# Antibody Fv variants against the sulfur carrier protein ThiS

Target, ThiS: MNATAPHALRAKTRYETPTHDIEADGLRIQVNGDPREVYATTVTELVEELALDPRKVAVERNLEIVPRSLHAVTALAEGDRIELVQFVGGG

Starting Fv: VH: QVQLVQSGAEVKKPGASVKVSCKASGYTFIYRKIHWVRQAPGQGLEWMGWIYPLNGKTNYAQKVQGRVTMTADTSTSTAYMDLRSLRSDDTAVYYCARESRRQPLPVWGQGTTVTVSS VL: DIVMTQTPLSLSVTPGQPASISCKSSQSLPPPNIPGFLYWYLQKPGQPPQLLIYEISNRYSGVPDRFSGSGSGTDFTLKISRVEAEDVGIYYCMQALELPLTFGQGTKVEIK

Backbone model:
């Protein structure tokens, strides 16, 4: 219930400066079982944020493989469980 | 509060270059792309490109490809747009704007007027 | 490139009266039940653009209730239920489905 005061019942009729940027906050996710706050929007950006090569990482999101072709368009969400496996030279 | 503060007005001759700065504050600079958008006098908005400060990647609009370089200095939280070989039709207000997850370009700098003398 | 076409390009409104601005895209944008890539900006005189509406119909923080967005496919509309003096400026739609980001030509709204 959000209507607790006369101010809350009024129509917003004038411009107000935003008090915060809703999309500026990080997401709280798990990466390989470790909780962390990330700012990435997509799987590709997450891999880059973690300083990994996007071409050398396999990704599972919430128990489902994310194909490499979809890394750039797969959005992250609060509470996601991400598993990353980095390929090294012989892998 | 997220803020983008741009460098001051510039007057240039045709053939010169201009470098506009955009200092960011109120968020972690490297994690959000900075876009550049310009507006010629009496005209609409024209997207020029973006830079991702995390890794230095850029994407430039075709119209300015080859004449523009966008950079970021993570130590000062400042993005730069360098436009070379200026022509009179580059006269415009140049804006930086910060990308957000679902709200592209919610925060804009105050604009930098660049005048290329005729 | 996706071309965004606004109509009208200029609009003179008596204070307190409604205004409506149309924006058409050259390609279909995602449906409303999937986040849309259609945005509305207002550029007040002497100011940078400010975000009004994101994802077709969501008011950005700090935007008055008199603004509403609607539409789907290629046809989108911004409505101002009662135009006020501080609403004067140029309104732009923008698509963010693909790069380059592209804006409509702008609709100048004036008080008469």
């Amino acid at each position: 219930m959000n209507a607790t005061a006369p101010h809350a019942l009024r129509a917003k009729t004038r411009y107000e400066t935003p008090t915060h940027d809703i999309e500026a906050d990080g997401l709280r996710i798990q990466v390989n079982g470790d909780p962390r706050e990330v700012y990435a929007t997509t799987v590709t950006e997450l891999v880059e944020e973690l300083a990994l090569d996007p071409r050398k990482v396999a990704v599972e999101r919430n128990l489902e493989i994310v194909p490499r072709s979809l890394h750039a368009v797969t959005a992250l969400a609060e509470g996601d469980r991400i598993e990353l496996v980095q390929f090294v030279g012989g892998g | 509060q997220v803020q983008l503060v741009q460098s001051g007005a510039e007057v240039k001759k045709p053939g010169a270059s201009v470098k506009v700065s955009c200092k960011a504050s109120g968020y972690t600079f490297i994690y959000r792309k900075i876009h550049w958008v310009r507006q010629a006098p009496g005209q609409g908005l024209e997207w020029m490109g973006w830079i991702y400060p995390l890794n230095g990647k850029t994407n430039y609009a075709q119209k300015v490809q080859g004449r523009v370089t966008m950079t970021a200095d993570t130590s000062t939280s400042t993005a730069y747009m360098d436009l070379r070989s200026l022509r009179s039709d580059d006269t415009a207000v140049y804006y930086c704007a910060r990308e957000s997850r679902r709200q592209p370009l919610p925060v804009w700098g105050q604009g930098t007027t660049v005048t290329v003398s005729s | 490139d996706i071309v965004m076409t606004q109509t009208p390009l200029s609009l003179s409104v008596t204070p307190g009266q409604p205004a409506s601005i149309s924006c058409k895209s050259s390609q279909s944008l995602p449906p409303p039940n999937i986040p849309g890539f259609l945005y509305w900006y207002l550029q007040k005189p002497g100011q940078p653009p400010q975000l009004l509406i994101y994802e077709i119909s969501n008011r950005y923080s700090g935007v008055p209730d008199r603004f509403s967005g609607s539409g789907s496919g290629t046809d989108f509309t911004l409505k101002i239920s009662r135009v006020e003096a501080e609403d004067v400026g140029i309104y732009y739609c923008m698509q963010a489905l693909e790069l380059p980001l592209t804006f409509g030509q702008g609709t100048k709204v004036e008080i008469k």

## The site

In the starting model, the heavy-chain loops faced an acidic surface: target D21 and E23, the segment from Y39 to T41, and a helix carrying E45, E48 and E49. The light-chain framework gathered around target Y15.

None of these binders was made or assayed; all structures and binding effects are predictions. Numbering is sequential along each chain and follows no antibody scheme. Each variant was built on the baseline, meaning the best design up to that point.

## Heavy-chain loops at the acidic surface

The first variant was heavy-chain S100F, at a CDR-H3 serine that lay against target E23. Put simply, it was predicted to make the Fv hold ThiS less tightly. No reliable pose emerged, though a phenyl ring may be a poor neighbor for a carboxylate.

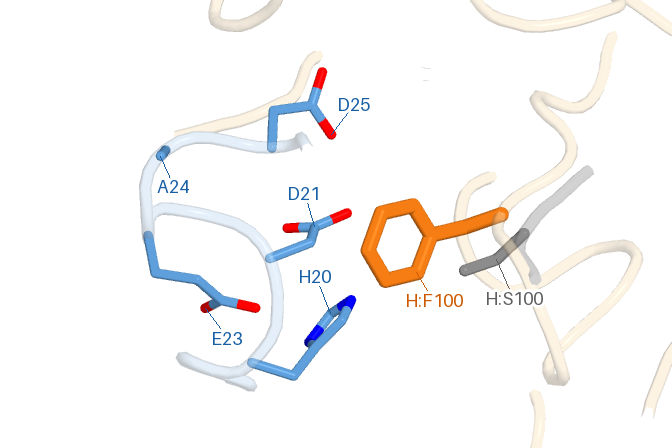
Heavy-chain S100F near target D21 and E23, with the old side chain in gray, the new one in orange and target residues in blue. Each close-up shows one of several predicted models, with close polar atoms joined by dashes; the discussion ignores those that don't recur across predictions.

Heavy-chain Y31N replaced a CDR-H1 ring that rested on target Y39 and E49. In predicted binding, it fell far short of the baseline. The complex could not be placed with confidence; asparagine probably lacks the surface to span both residues.

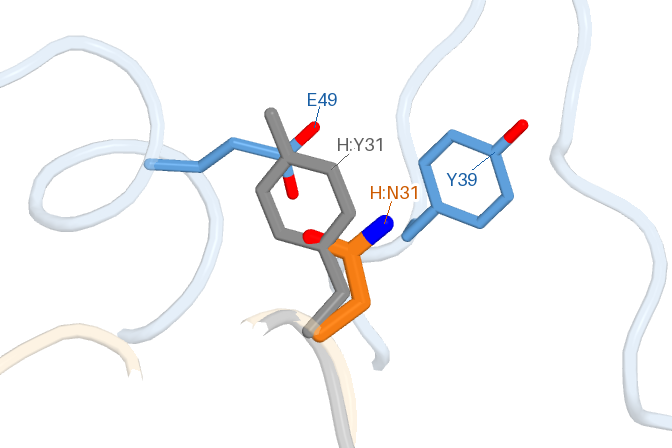
Heavy-chain Y31N, laid onto the earlier pose, with target Y39 and E49.

Heavy-chain Y52M altered a CDR-H2 tyrosine that only grazed target E45 and E48. The substitution was computed to be unfavorable for binding. The pose became uncertain, which such faint contacts do little to explain.

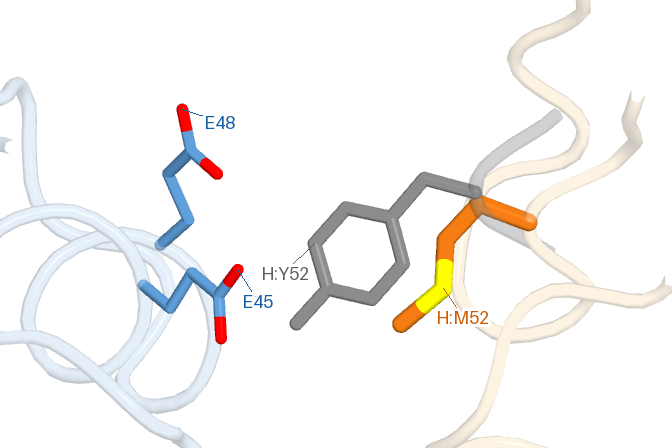
Heavy-chain Y52M beside target E45 and E48.

Heavy-chain R101G removed an arginine that salt-bridged target E23, leaned on L27 and T41, and hydrogen-bonded to the backbone of D25 and A40. The prediction flagged a possible large loss of affinity. No dependable pose remained, presumably because glycine supplies neither the charge nor the reach that tied these target segments together.

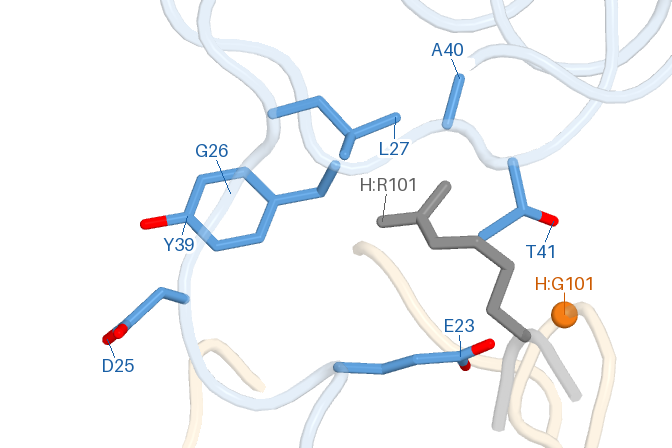
Heavy-chain R101G among target E23, D25, L27, A40 and T41.

Heavy-chain P106G changed a CDR-H3 proline with no lasting target contact. Judged against the baseline, it conferred improved predicted binding and was carried forward. The glycine made no steady contact either, but heavy-chain R32 gained a hydrogen bond to the target A24 backbone. Heavy-chain R101 gained one to the target Y39 backbone while leaving T41. A more flexible loop may have let both arginines resettle.

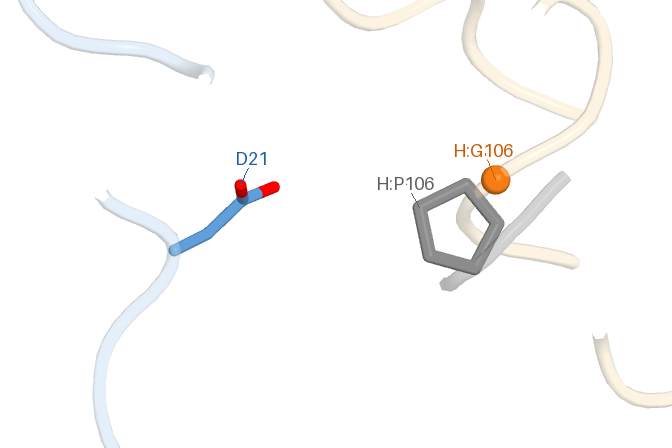
Heavy-chain P106G with target D21.

## Loops across both chains

Heavy-chain Y27H/N55S was combined with light-chain P30V/Y60A. Heavy-chain N55 had brushed target E48, light-chain Y60 had sat against target P18, and the other two had no steady contact. In short, the set was predicted to make the Fv bind much more tightly, and it became the baseline.

Light-chain A60 lost target P18, while heavy-chain S55 still only skimmed target E48. Heavy-chain T28, R32 and K57 gained packing against target A24, T41 and E48, respectively, although R32 gave up its bond to A24. The gain cannot be assigned to any one substitution.

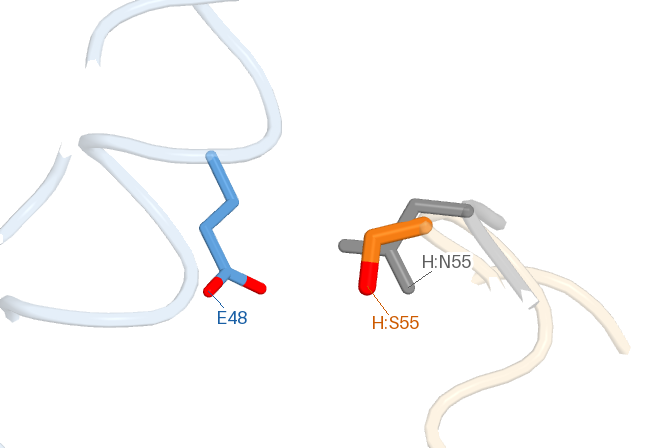
Heavy-chain N55S beside target E48.

Light-chain L97N replaced a CDR-L3 leucine in marginal contact with target L70 and V73. It underperformed the baseline by a wide margin in the prediction. The Fv adopted a different pose, with a backbone-to-backbone hydrogen bond between the asparagine and target Y15. The leucine may have supported the earlier arrangement despite touching little.

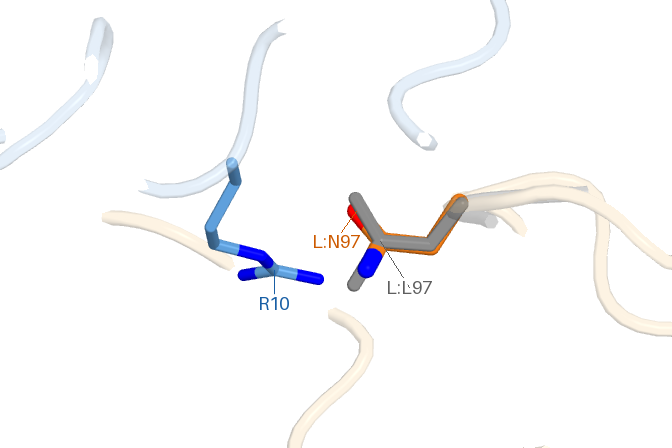
Light-chain L97N near target R10, with the old binder laid onto the new pose.

Heavy-chain R32Q changed a CDR-H1 arginine that bonded to the backbone of target E23 and Y39 and pressed against T41. It was modelled as strongly unfavorable for binding, and no trustworthy pose was found. Glutamine can donate hydrogen bonds, but is probably too short to bridge these segments and offers the acidic surface no countercharge.

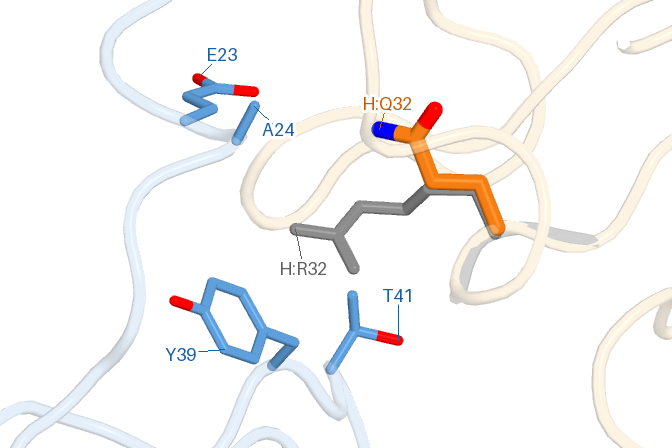
Heavy-chain R32Q, laid onto the earlier pose, with target E23, Y39 and T41.

Heavy-chain T28V/S100T came together with light-chain N33K/S61F. The heavy-chain residues had touched target A24 and E23, respectively; light-chain N33 had grazed target E64, and light-chain S61 target E16 and P18. The prediction pointed to little or no change in affinity, so the baseline stayed.

Heavy-chain V28 added target E23 and Y39, and light-chain F61 lay against target T17 and P18. The other two positions kept their contacts, while heavy-chain R32 lost its bond to target E23. Gains and losses may have cancelled.

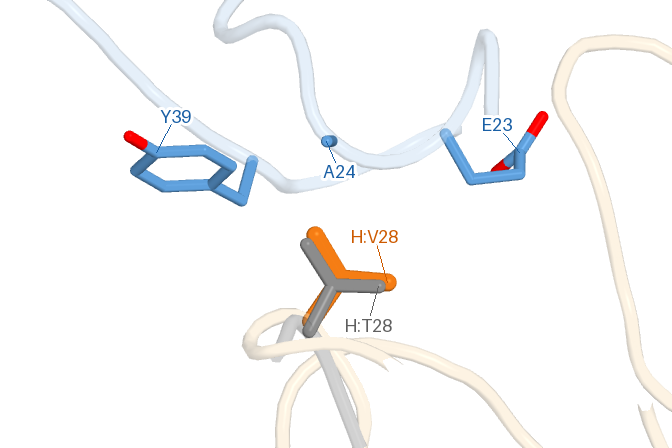
Heavy-chain T28V with target E23, A24 and Y39.

Heavy-chain R32D put an acid in place of the arginine spanning target E23, Y39 and T41. Relative to the baseline, it conferred greatly diminished predicted binding, with no settled pose. Aspartate cannot donate hydrogen bonds to backbone carbonyls and may repel target E23. Since neutral glutamine also fared badly, losing arginine was probably damaging in itself.

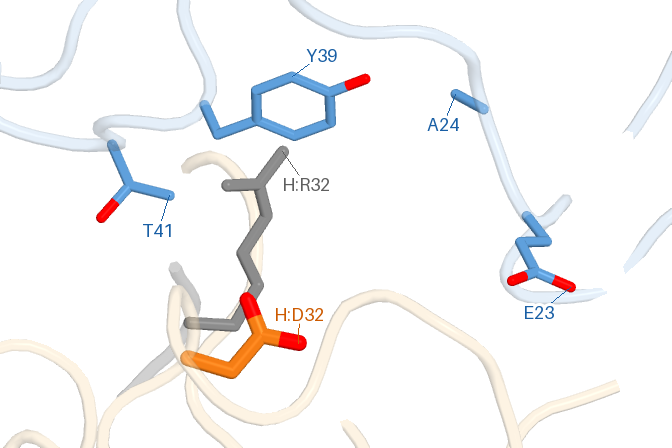
Heavy-chain R32D with target E23, Y39 and T41.

## CDR-L1 and the heavy-chain contact surface

Light-chain F37K exchanged a CDR-L1 ring that rested on target V73. Put simply, it was expected to make the Fv stick more tightly, and it joined the baseline.

The lysine kept that packing and added a hydrogen bond to the V73 backbone, likely because it pairs a nonpolar stem with a donor tip. Light-chain I34 moved from target L70 to V73 and T74, and light-chain Q50 met target Y15. Heavy-chain R32 and R101 lost their bonds to the backbone of target E23 and D25, respectively.

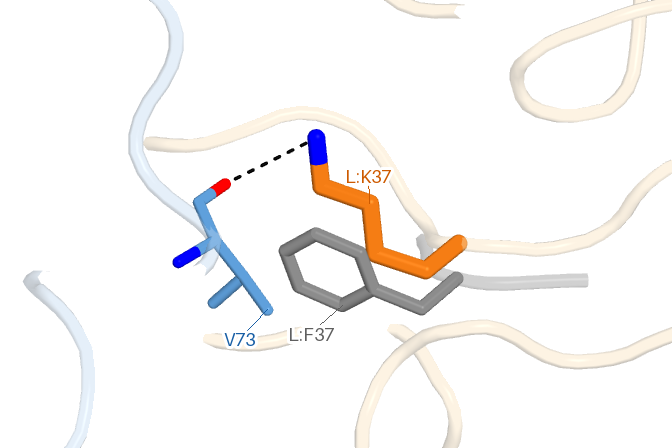
Light-chain F37K beside target V73.

Heavy-chain Y31K/K57R/S100R/R101K spanned all three heavy-chain loops. Y31 had covered target Y39 and E49, K57 had salt-bridged target E48, S100 had brushed target T41, and R101 had engaged target E23, L27, Y39 and A40. The variant's computed standing was far below the baseline's.

The pose shifted. In the heavy chain, K31 kept only target Y39, R57 retained the salt bridge, and R100 formed one with target E23. Heavy-chain K101 lay along target D25 to L27, pairing with target E78 but nearing the like charge of R28. Losing Y31 and R101 is a plausible cause, given their single substitutions, but was not isolated here.

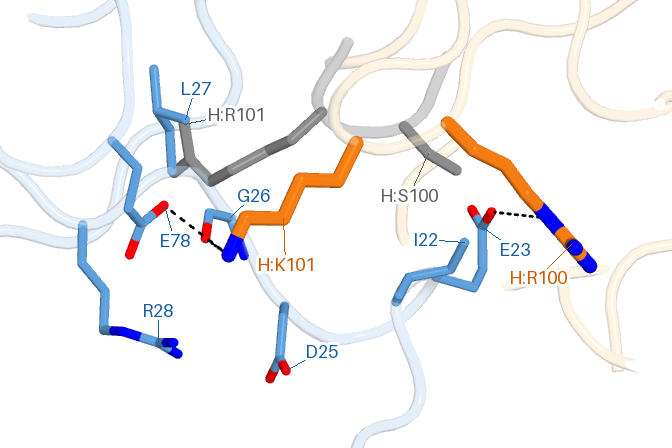
Heavy-chain S100R/R101K with target E23, D25, G26, L27, R28 and E78.

Light-chain I34Q replaced the isoleucine lying on target V73 and T74. It was predicted to be unfavorable for binding. Glutamine touched and hydrogen-bonded to T74 but left V73, suggesting that the nonpolar contact was worth more. Light-chain Q50 and L52 also came away from target Y15 as other framework contacts formed nearby.

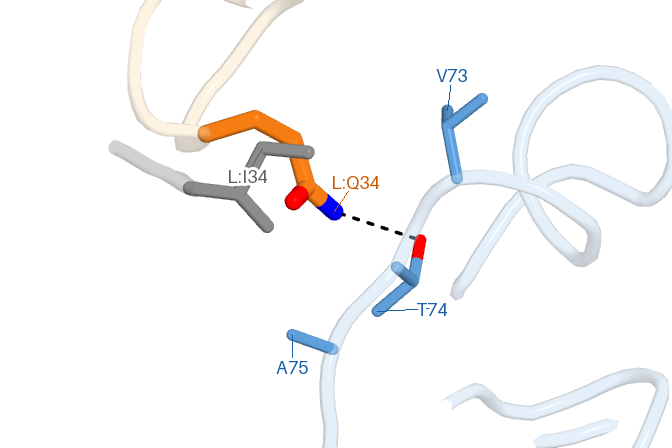
Light-chain I34Q with target V73, T74 and A75.

Light-chain I34P placed proline at the same contact with target V73 and T74. The model flagged a possible steep drop in affinity. Proline held neither residue, and light-chain P31 lost target L70, so the constrained backbone may have reshaped CDR-L1.

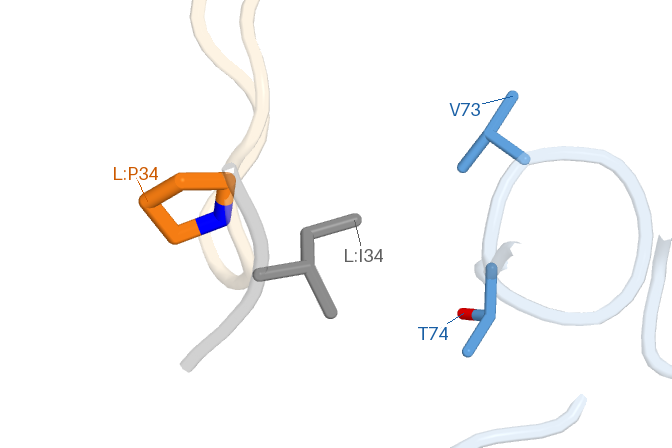
Light-chain I34P with target V73 and T74.

Heavy-chain Y31L/S55R/R98S was paired with light-chain P31A. In that order, the old residues had covered target Y39 and E49, hydrogen-bonded to E48, grazed D21 and rested on L70. Judged against the baseline, the set conferred much weaker predicted binding. Without a reliable pose the cause stayed unclear, although the result fits the other losses of heavy-chain Y31.

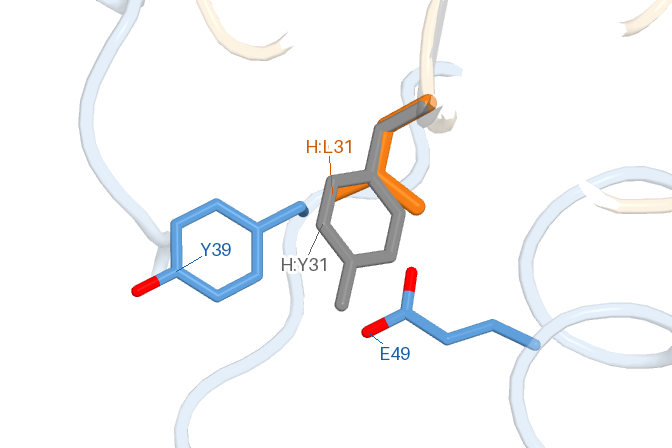
Heavy-chain Y31L, laid onto the earlier pose, with target Y39 and E49.

Light-chain I34V shortened the side chain on target V73 and T74 by one carbon. In plain terms, the Fv was predicted to bind about as before, and isoleucine was retained. Valine gave up T74 but kept V73, which both glutamine and proline had lost, suggesting that V73 was the more valuable partner.

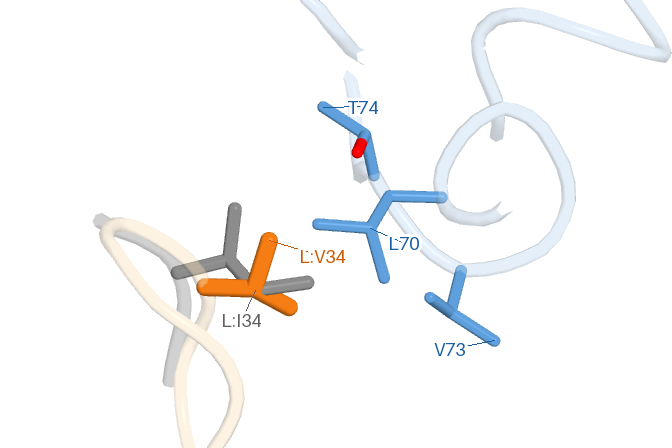
Light-chain I34V with target L70, V73 and T74.

Heavy-chain K57N replaced the CDR-H2 lysine that lay against target E48 and salt-bridged it. It roughly matched the baseline in predicted binding and was not adopted. Asparagine hydrogen-bonded to E48 instead, so a neutral polar partner seemed sufficient.

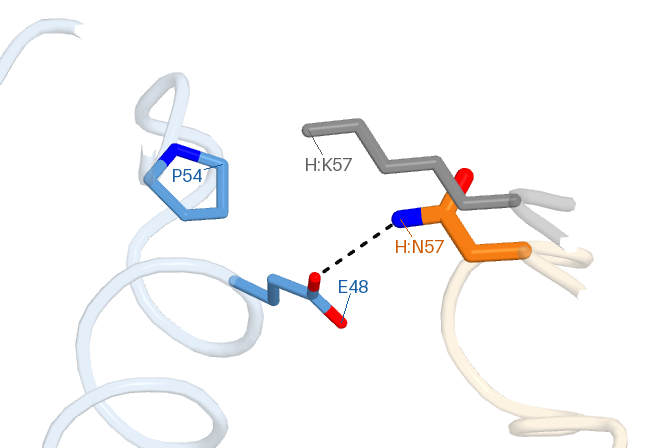
Heavy-chain K57N with target E48 and P54.

## The whole interface

The best design carried heavy-chain Y27H/N55S/P106G and light-chain P30V/F37K/Y60A. Its predicted binding was far better than that of the starting Fv, and its interface was modelled with confidence.

Final Fv: VH: QVQLVQSGAEVKKPGASVKVSCKASGHTFIYRKIHWVRQAPGQGLEWMGWIYPLSGKTNYAQKVQGRVTMTADTSTSTAYMDLRSLRSDDTAVYYCARESRRQPLGVWGQGTTVTVSS VL: DIVMTQTPLSLSVTPGQPASISCKSSQSLVPPNIPGKLYWYLQKPGQPPQLLIYEISNRASGVPDRFSGSGSGTDFTLKISRVEAEDVGIYYCMQALELPLTFGQGTKVEIK

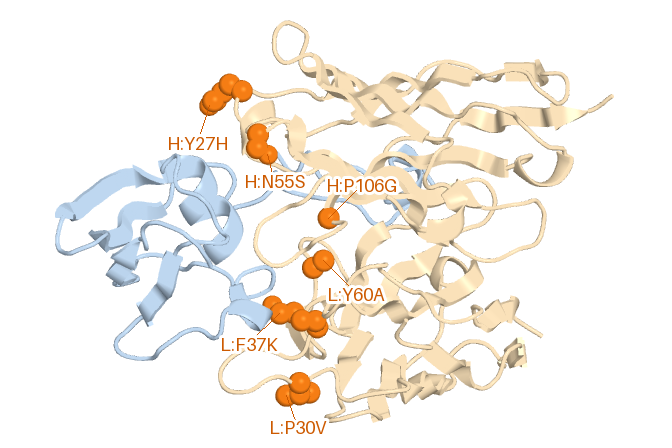
The final complex, with ThiS in pale blue, the Fv in pale orange and side chains that differ from the start as orange spheres.

On the heavy chain, the predictions favored arginines at 32 and 101, reaching the target backbone at Y39 and A40, and tyrosine at 31 across target Y39 and E49. Along the acidic helix, they preferred tyrosine to methionine at heavy-chain 52 and accepted either lysine or asparagine at 57. Glycine was preferred to proline at heavy-chain 106.

On the light chain, they favored lysine at 37 and a branched nonpolar residue at 34, both against target V73, and leucine over asparagine at 97. Light-chain framework residues including L42, F67 and D87 surrounded target Y15, but were never varied. The predictions argued against shortening or neutralizing heavy-chain R32 and R101, removing the heavy-chain Y31 ring, placing phenylalanine at heavy-chain 100, or putting glutamine or proline at light-chain 34.